# Side-chain replacements in an antibody Fv against a DUF6465 family protein

The target was a DUF6465 family protein from Anaerostipes.

Target sequence: YKEKISSGKYFHNVLCLSEAKGMDINMKIYTEVQFQSHNVLVADVEKTVKEDIKSKGVKLNSLSSLEIYYQPENLSVFYVAKAKDGTSISNDEPLSIE

Starting heavy and light chains, each numbered sequentially: VH: QVQLVQSGAEVKKPGSSVKVSCKASGGSIKFQAISWVRQAPGQGLEWMGWIFLILDKTNYAQKFQGRVIITADESSNTAYMELNSLKSEDTAVYYCAKTSLYIITPSGGLESGYFSIWGQGTMVTVSS VL: DIVLTQTPLSLPVSLGDQASISCRSSQSLVSSYGGTALHWYLQKPGQSPKLLIYKASNRFSGVPDRFSGSGSGTDFTLKISRVEAEDLGVYFCSQSLADSPITFGAGTKLELK

Folding the sequences together gives this model.
Amino acid sequence: YKEKISSGKYFHNVLCLSEAKGMDINMKIYTEVQFQSHNVLVADVEKTVKEDIKSKGVKLNSLSSLEIYYQPENLSVFYVAKAKDGTSISNDEPLSIE
Amino acid sequence: QVQLVQSGAEVKKPGSSVKVSCKASGGSIKFQAISWVRQAPGQGLEWMGWIFLILDKTNYAQKFQGRVIITADESSNTAYMELNSLKSEDTAVYYCAKTSLYIITPSGGLESGYFSIWGQGTMVTVSS
Amino acid sequence: DIVLTQTPLSLPVSLGDQASISCRSSQSLVSSYGGTALHWYLQKPGQSPKLLIYKASNRFSGVPDRFSGSGSGTDFTLKISRVEAEDLGVYFCSQSLADSPITFGAGTKLELK
């Protein structure tokens, strides 16, 4: 089985799991989308979406899921949030990340 | 900034079907709720239904259930309304419109859904 | 269905007049999500409708400030402070309360005397 898997990923993943286990509890993760000359933190995209949801009078703790669609070519964000009662909330205009 | 351009006028016989197109520009139709509204000559406005492609959801007014099919195609950025079993009373101008403020109830209702951008309209005439 | 009753059905005016158009709903249009689910449109001859006022009192982008909307619950008013020739046409109110299908009033024709 190992001979058919040319992935150093298997050995790399095992080593990363044993080294990172203790750090994952305290580790802060930054995810940045880099597109052309525009670098955007995923946390900033998420913050922008949460602010839009709150501006509509929707409490974040009423939500069961949030799907975010970031379009880096336009620096635009769309979302679909689903509330626990089955209501869907989305934006009617693109949100700008600029 | 979204713009909606509809297909041209059509003349149809009773019992046939019509399919009207509504092409969006200035934004992706995937993220737009598109409604269809009709207006018979000299009459008021009548909402027919909407599609919201990102939710994979449609909703039809009860009057049109079973006769109307609203679809959208992301790749062509176009929404469609097909009305089957046409009658002379279906003679009207058919509009597509961007529906704003997307709060959608479990029953498929649109809270505070207003029509911010309208297509130019498509005249459909049903006559023998 | 929620019935919207517009009065008057025809409103003759002179240019420069103030105009007032009423829309009454068969039930309250107060939204569970805040605001009021009543909207106003103008349809000029040979044109598609255009949004004027959304959620009772908010002017849509590019709408002149001579247009104002007011009201709450079941009674709503659209006012034009000084009628211009470009304001002539048919005005519709519409409601979009979440538990009901979207409906329109029958329209009010604003026309010259």

All structures and changes in binding were predicted by computation, and none was confirmed by measurement.

## The heavy CDR3 loop and the target strand

Design 1 combined heavy I103N+P106Y. Heavy Ile103 had grazed target Thr87, Ser88 and Ile89, and heavy Pro106 had rested on target Gly86. Predicted binding strength was far lower than for the starting design. The variant could not be placed reliably on the target, leaving the cause open.

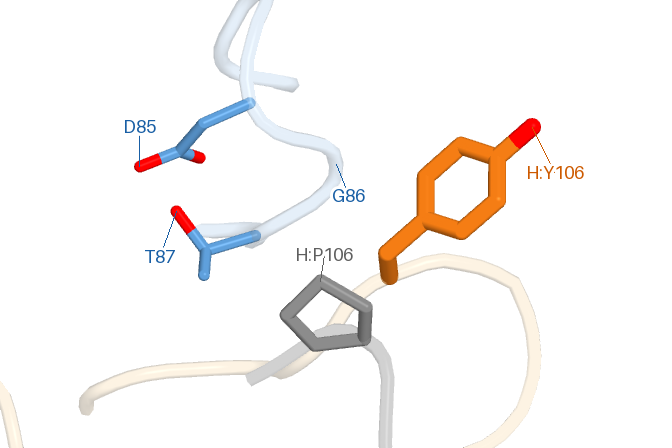
Heavy P106Y, with the old side chain in gray, the new one in orange, and target Asp85, Gly86 and Thr87 in blue. The close-ups each come from a single predicted structure, whose polar contacts are dashed; the text counts only contacts that most of the models share.

Design 2 carried heavy Y102A+I104E and light Y33S. Heavy Tyr102 and Ile104 had formed backbone-to-backbone hydrogen bonds with target Ser90 and Ser88, respectively, the tyrosine also lying against target residues 90–92. Light Tyr33 had brushed target Lys56 and Thr87. With these replacements, computed binding went down. No dependable pose emerged to show which was responsible.

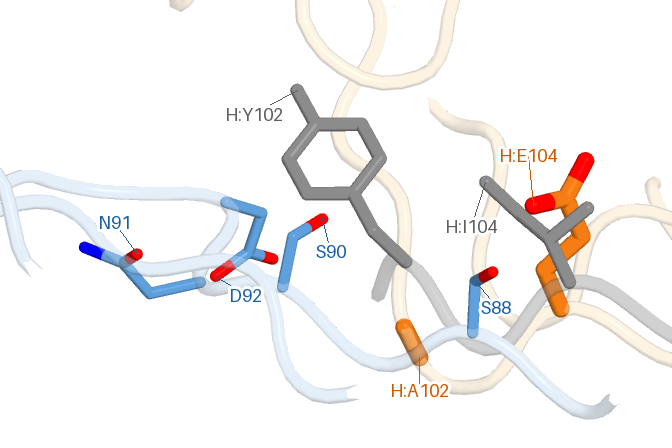
Heavy Y102A+I104E beside target Ser88, Ser90, Asn91 and Asp92.

## The hydrophobic patch and the acidic loop

Design 3 introduced heavy I54W+I103Q. Heavy Ile54 had packed against target Tyr69 and Val80, while heavy Ile103 had skimmed target residues 87–89. Binding was expected to be greatly diminished. The binding geometry was uncertain, so crowding by the bulky tryptophan remained only a possibility.

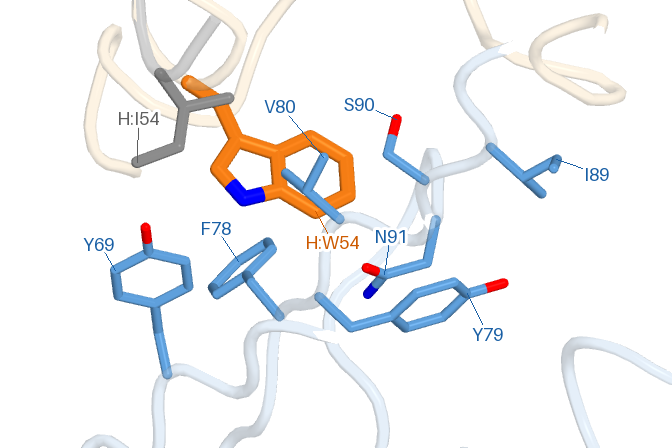
Heavy I54W, laid onto the earlier design's pose, near target Tyr69, Phe78 and Val80.

Design 4 comprised heavy F31L+S100A+I104L. Heavy Phe31 had lain against target Tyr69 and Phe78, heavy Ser100 had just reached target Asp92, and heavy Ile104 had paired with the target Ser88 backbone. The modelled hold on the target became far looser. Lost aromatic packing may have contributed, but there was no trustworthy structure to check.

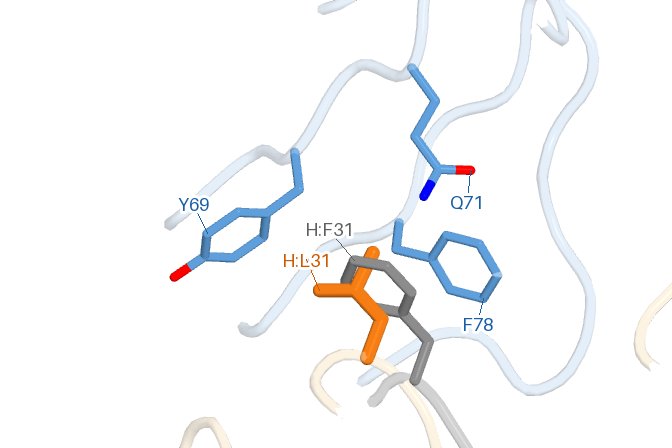
Heavy F31L beside target Tyr69, Gln71 and Phe78.

Design 5 carried heavy L55Y+L101D. Heavy Leu55 had contacted target Val80, and the heavy Leu101 backbone had hydrogen-bonded to target Asp92. Predicted binding strength seemed about level with the starting design. Both contacts survived, which may explain the tolerance. Heavy Ile103 and Ile104 gained packing on target Thr87 and Ser88, while heavy Ile54 lost target Val80 and heavy Tyr102 lost its bond to target Ser90.

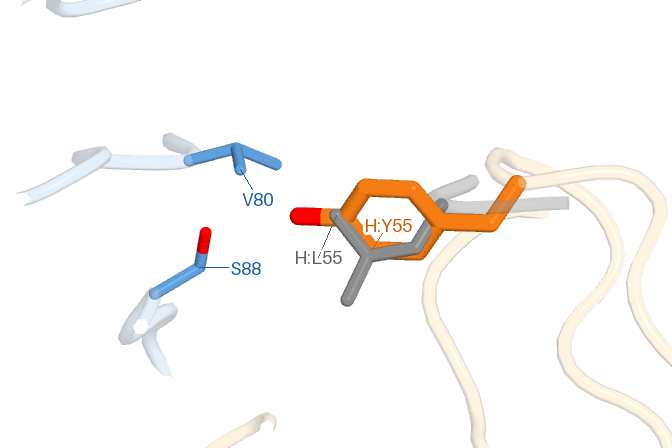
Heavy L55Y near target Val80 and Ser88.

Design 6 paired heavy K98R with light Y33N. Heavy Lys98 had formed a salt bridge with target Glu93 and a hydrogen bond to the target Asp92 backbone, whereas light Tyr33 had made only glancing contact. Binding went down in the prediction. No reliable pose was found, but retaining the positive charge was apparently not enough in this combination.

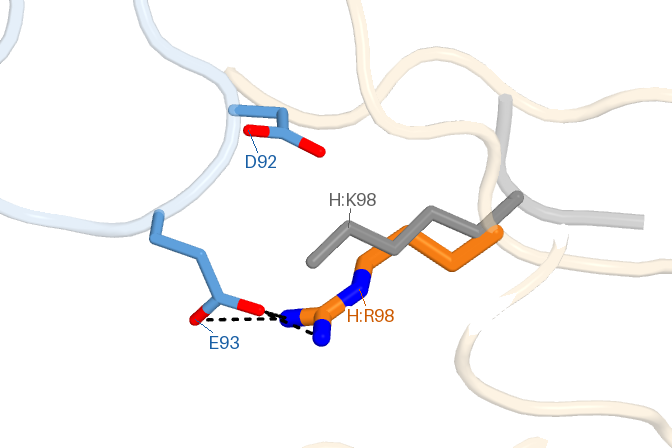
Heavy K98R beside target Asp92 and Glu93.

Design 7 combined heavy L55F+Y114S with light Y33W. Heavy Leu55 had touched target Val80, heavy Tyr114 had lacked a stable contact, and light Tyr33 had sat at the rim. The model expected much weaker binding. The complex was poorly defined, although the earlier tolerance of tyrosine at heavy position 55 argued against blaming an aromatic ring there alone.

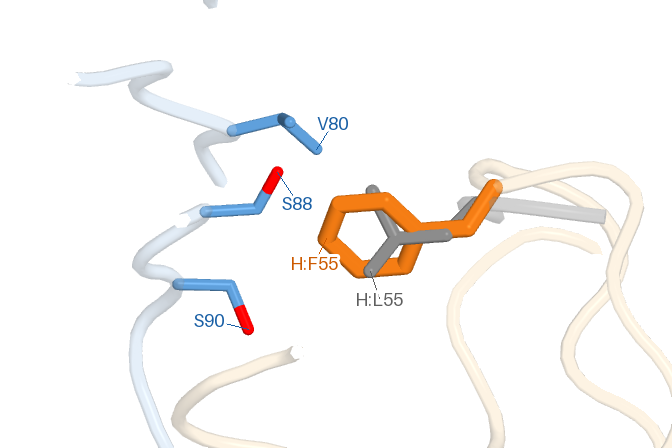
Heavy L55F near target Val80, Ser88 and Ser90.

## Contacts around target Ser88, Ser90 and Val80

Design 8 introduced heavy L101Y+I104V, at residues whose backbones had bonded to target Asp92 and Ser88, respectively. The predicted hold was tighter than that of the starting design, and both replacements were carried forward. Heavy Tyr101 hydrogen-bonded to target Ser90 and packed against target Asp92, while heavy Val104 kept the backbone pairing. Heavy Lys98 gained packing on target Asp92, as did heavy Ile103 and Pro106 on target Thr87. The loop probably sat more snugly, though neither replacement was tested alone.

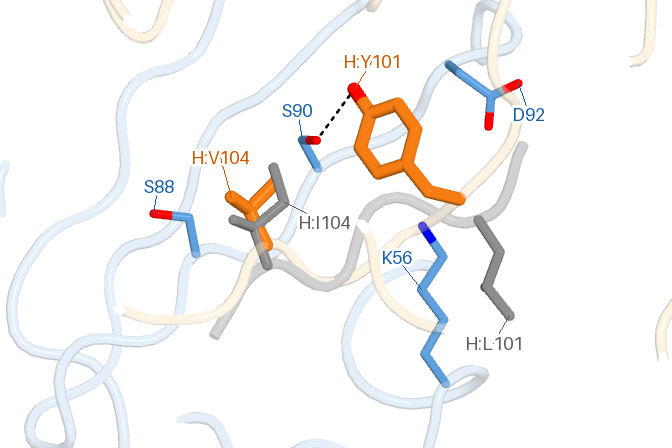
Heavy L101Y+I104V with target Lys56, Ser88, Ser90 and Asp92.

Design 9 added heavy S28N+I54M+L55I to design 8. Heavy Ser28 had grazed target Gln71, heavy Ile54 had met target Tyr69 and Val80, and heavy Leu55 had shared that valine. Computed binding strength was lower than for the best design so far. The hydrophobic contacts persisted, and heavy Met54 also reached target Tyr79. The cost may have arisen elsewhere, as heavy Lys98 and light Tyr33 lost packing on target Asp92 and Thr87.

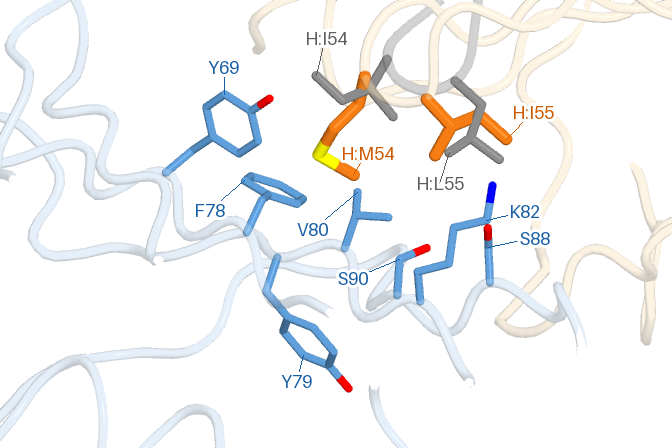
Heavy I54M+L55I near target Tyr69, Tyr79 and Val80.

## Heavy CDR3 between target Lys56 and Asp92

Design 10 carried heavy Y102S+S116N. Heavy Tyr102 had leaned on target Lys56 and paired with the target Ser90 backbone, while heavy Ser116 had made no lasting contact. Predicted binding went down. Heavy Ser102 only brushed target Ile89, and heavy Lys98 lost its hydrogen bond and packing with target Asp92, suggesting a less well seated loop in this background.

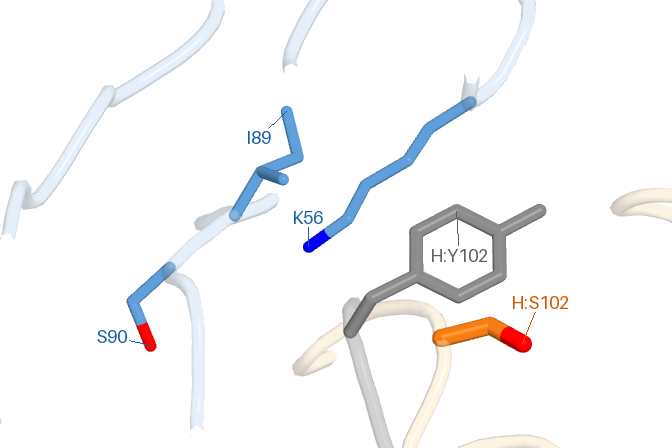
Heavy Y102S beside target Lys56, Ile89 and Ser90.

Design 11 comprised heavy Y101T+I103Q+V104L. The old residues had engaged, in order, target Ser90 and Asp92, target Thr87, and the target Ser88 backbone. Binding was expected to be diminished. Heavy Leu104 kept the pairing, but heavy Thr101 offered only a backbone bond to target Asp92, and heavy Gln103 scarcely met the target. Reduced side-chain packing was a plausible cause.

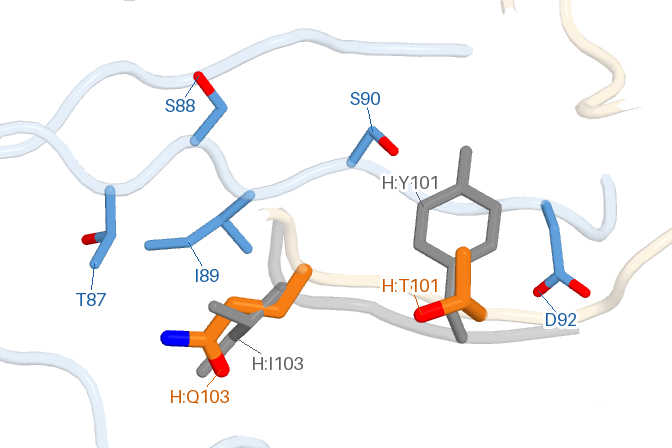
Heavy Y101T+I103Q along target Thr87, Ser88, Ser90 and Asp92.

Design 12 introduced heavy S28L+Y102W+P106A. Heavy Ser28 had skimmed target Gln71, heavy Tyr102 had engaged target Lys56 and Ser90, and heavy Pro106 had covered target Gly86 and Thr87. The modelled hold was looser. Heavy Trp102 lost the bond to target Ser90, and heavy Ala106 lost target Thr87. These losses seemingly outweighed new packing, including that of heavy Leu28 on target Tyr10.

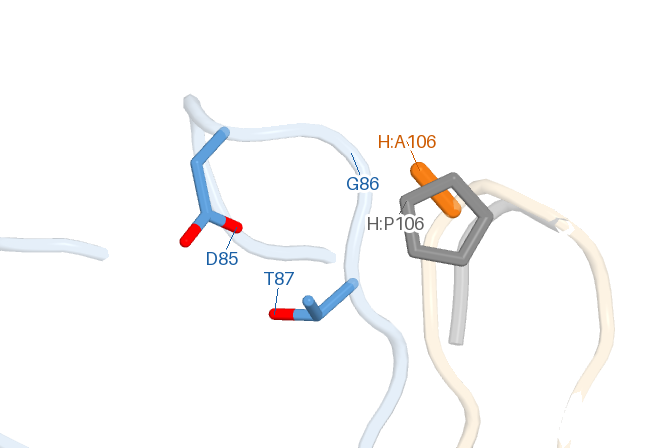
Heavy P106A beside target Asp85, Gly86 and Thr87.

Design 13 combined heavy F52I+S100M+Y102N. Heavy Phe52 had lightly touched target Ser90, heavy Ser100 had hydrogen-bonded to target Asp92, and heavy Tyr102 had bridged target Lys56 and Ser90. Predicted binding strength fell below that of the best design so far. Heavy Ile52 made no steady contact, and heavy Asn102 bonded through its backbone to target Lys56 instead of Ser90. Heavy Met100 lay against target Asp92 and Glu93, where a nonpolar side chain was perhaps a poor substitute for a hydroxyl.

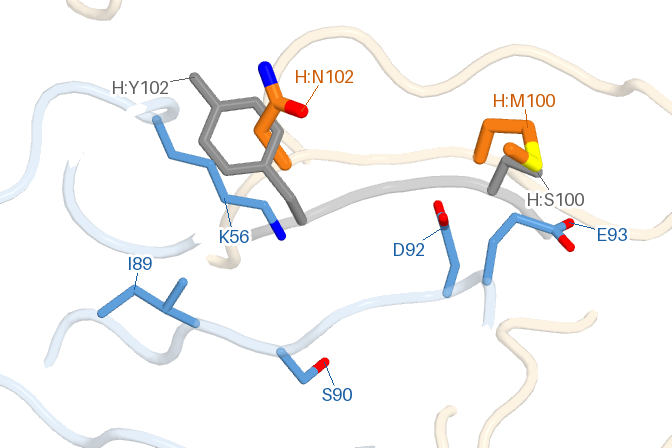
Heavy S100M+Y102N with target Lys56, Ser90, Asp92 and Glu93.

Design 14 carried heavy I54V+Y102F, trimming the isoleucine on target Tyr69 and Val80 and the tyrosine at target Lys56 and Ser90. Computed binding went down. Both new side chains preserved their packing, but the backbone pairing with target Ser90 disappeared, as did the contacts of heavy Lys98 with target Asp92. A shift of the loop may have been responsible.

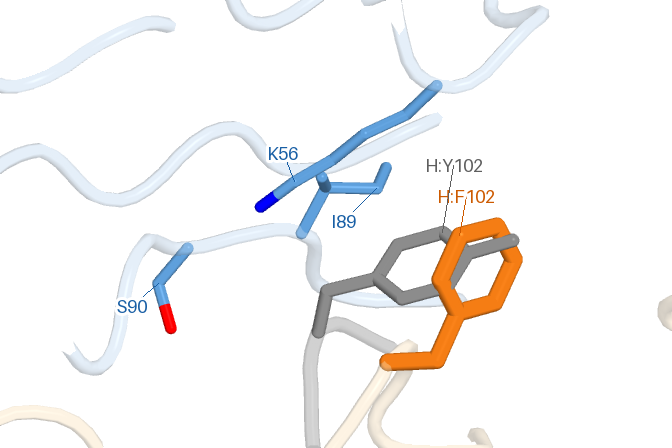
Heavy Y102F beside target Lys56, Ile89 and Ser90.

## Heavy CDR1 and the CDR3 backbone

Design 15 comprised heavy K30N+L55V+Y102R. Heavy Lys30 had grazed target Tyr69, heavy Leu55 had rested on target Val80, and heavy Tyr102 had contacted target Lys56 and Ser90. The model expected diminished binding. Heavy Val55 kept its contact, but heavy Asn30 had no stable partner. Heavy Arg102 packed against target Lys56 and bonded to its backbone, which perhaps failed to offset the lost pairing with target Ser90.

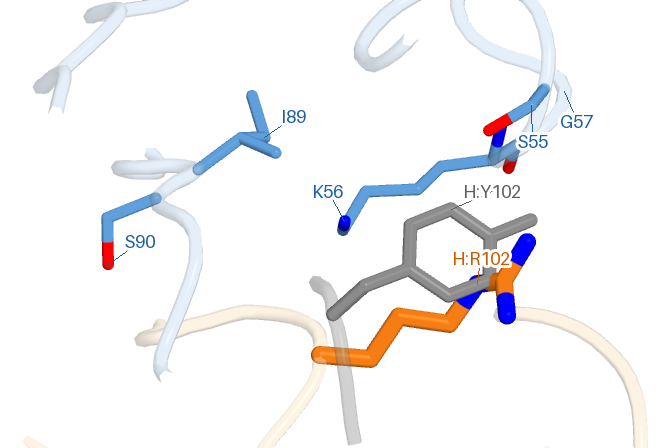
Heavy Y102R near target Ser55, Lys56, Gly57 and Ser90.

Design 16 introduced heavy K30R+Y101A+Y102S. Heavy Lys30 had brushed target Tyr69, heavy Tyr101 had engaged target Ser90 and Asp92, and heavy Tyr102 had met target Lys56 and Ser90. The predicted hold was far tighter than that of design 8, and all three replacements were carried forward.

Heavy Arg30 packed against target Tyr69, and the backbones of heavy Ala101 and Ser102 each bonded to target Ser90 and Asp92. Heavy Leu55 gained target Ser88, although heavy Lys98 lost target Asp92 and heavy Ile103 eased off target Thr87. Adjacent small residues may have let the main chain approach more closely, while arginine's flat end group suits an aromatic neighbour. Because heavy Y102S had accompanied a predicted loss in design 10, any benefit from it appeared to depend on context.

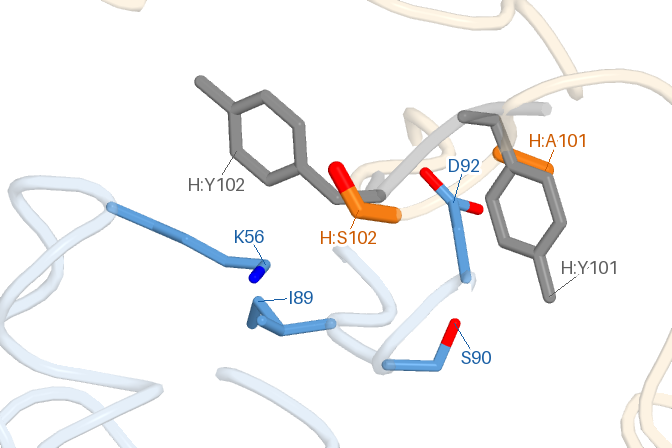
Heavy Y101A+Y102S with target Lys56, Ile89, Ser90 and Asp92.

Design 17 added heavy T99I+I103V to design 16. Heavy Thr99 had only grazed target Asp92, and heavy Ile103 had skimmed target Thr87 and Ser88. Predicted binding went down. Heavy Ile99 had no steady contact, and heavy Val103 remained marginal. Heavy Lys98 and Ser102 gained bonds to target Asp92 and Lys56, respectively, but heavy Ala101 lost its backbone bonds and heavy Ser102 its bond to target Asp92. The replaced residues may therefore have helped to shape the loop.

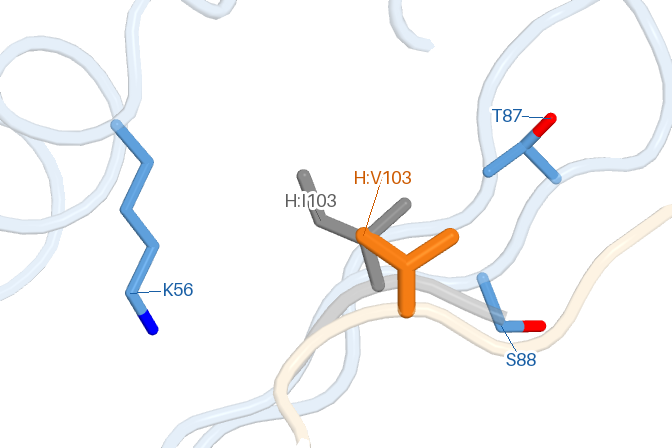
Heavy I103V near target Lys56, Thr87 and Ser88.

## The interface as a whole

Design 16 was the best overall, with a confidently modelled interface and far stronger predicted binding than the starting design, from which it differed by heavy K30R+L101A+Y102S+I104V.

Final sequences: VH: QVQLVQSGAEVKKPGSSVKVSCKASGGSIRFQAISWVRQAPGQGLEWMGWIFLILDKTNYAQKFQGRVIITADESSNTAYMELNSLKSEDTAVYYCAKTSASIVTPSGGLESGYFSIWGQGTMVTVSS VL: DIVLTQTPLSLPVSLGDQASISCRSSQSLVSSYGGTALHWYLQKPGQSPKLLIYKASNRFSGVPDRFSGSGSGTDFTLKISRVEAEDLGVYFCSQSLADSPITFGAGTKLELK

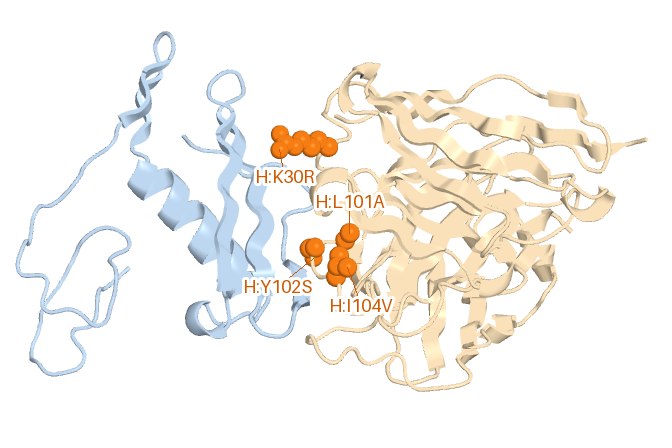
The whole final complex, with the target in pale blue, the binder in pale orange, and side chains that differ from the start as orange spheres.

The predictions favored a heavy CDR3 loop whose backbone bonded along target Ser88, Ser90 and Asp92. This worked best with small residues together at heavy positions 101 and 102, valine at 104, proline at 106 against target Gly86 and Thr87, and lysine at 98 opposite target Glu93. On the patch formed by target Tyr69, Phe78 and Val80, they favored aromatic heavy Phe31 and aliphatic heavy Ile54 and Leu55, with heavy Arg30 alongside.

The predictions disfavored every design that altered heavy Ile54, heavy Ile103 or light Tyr33, or that changed heavy position 102 while position 101 stayed large. Since replacements always came in groups, these preferences described combinations. Added side-chain packing was not enough for a predicted gain when the backbone pairing with target Ser90 was lost.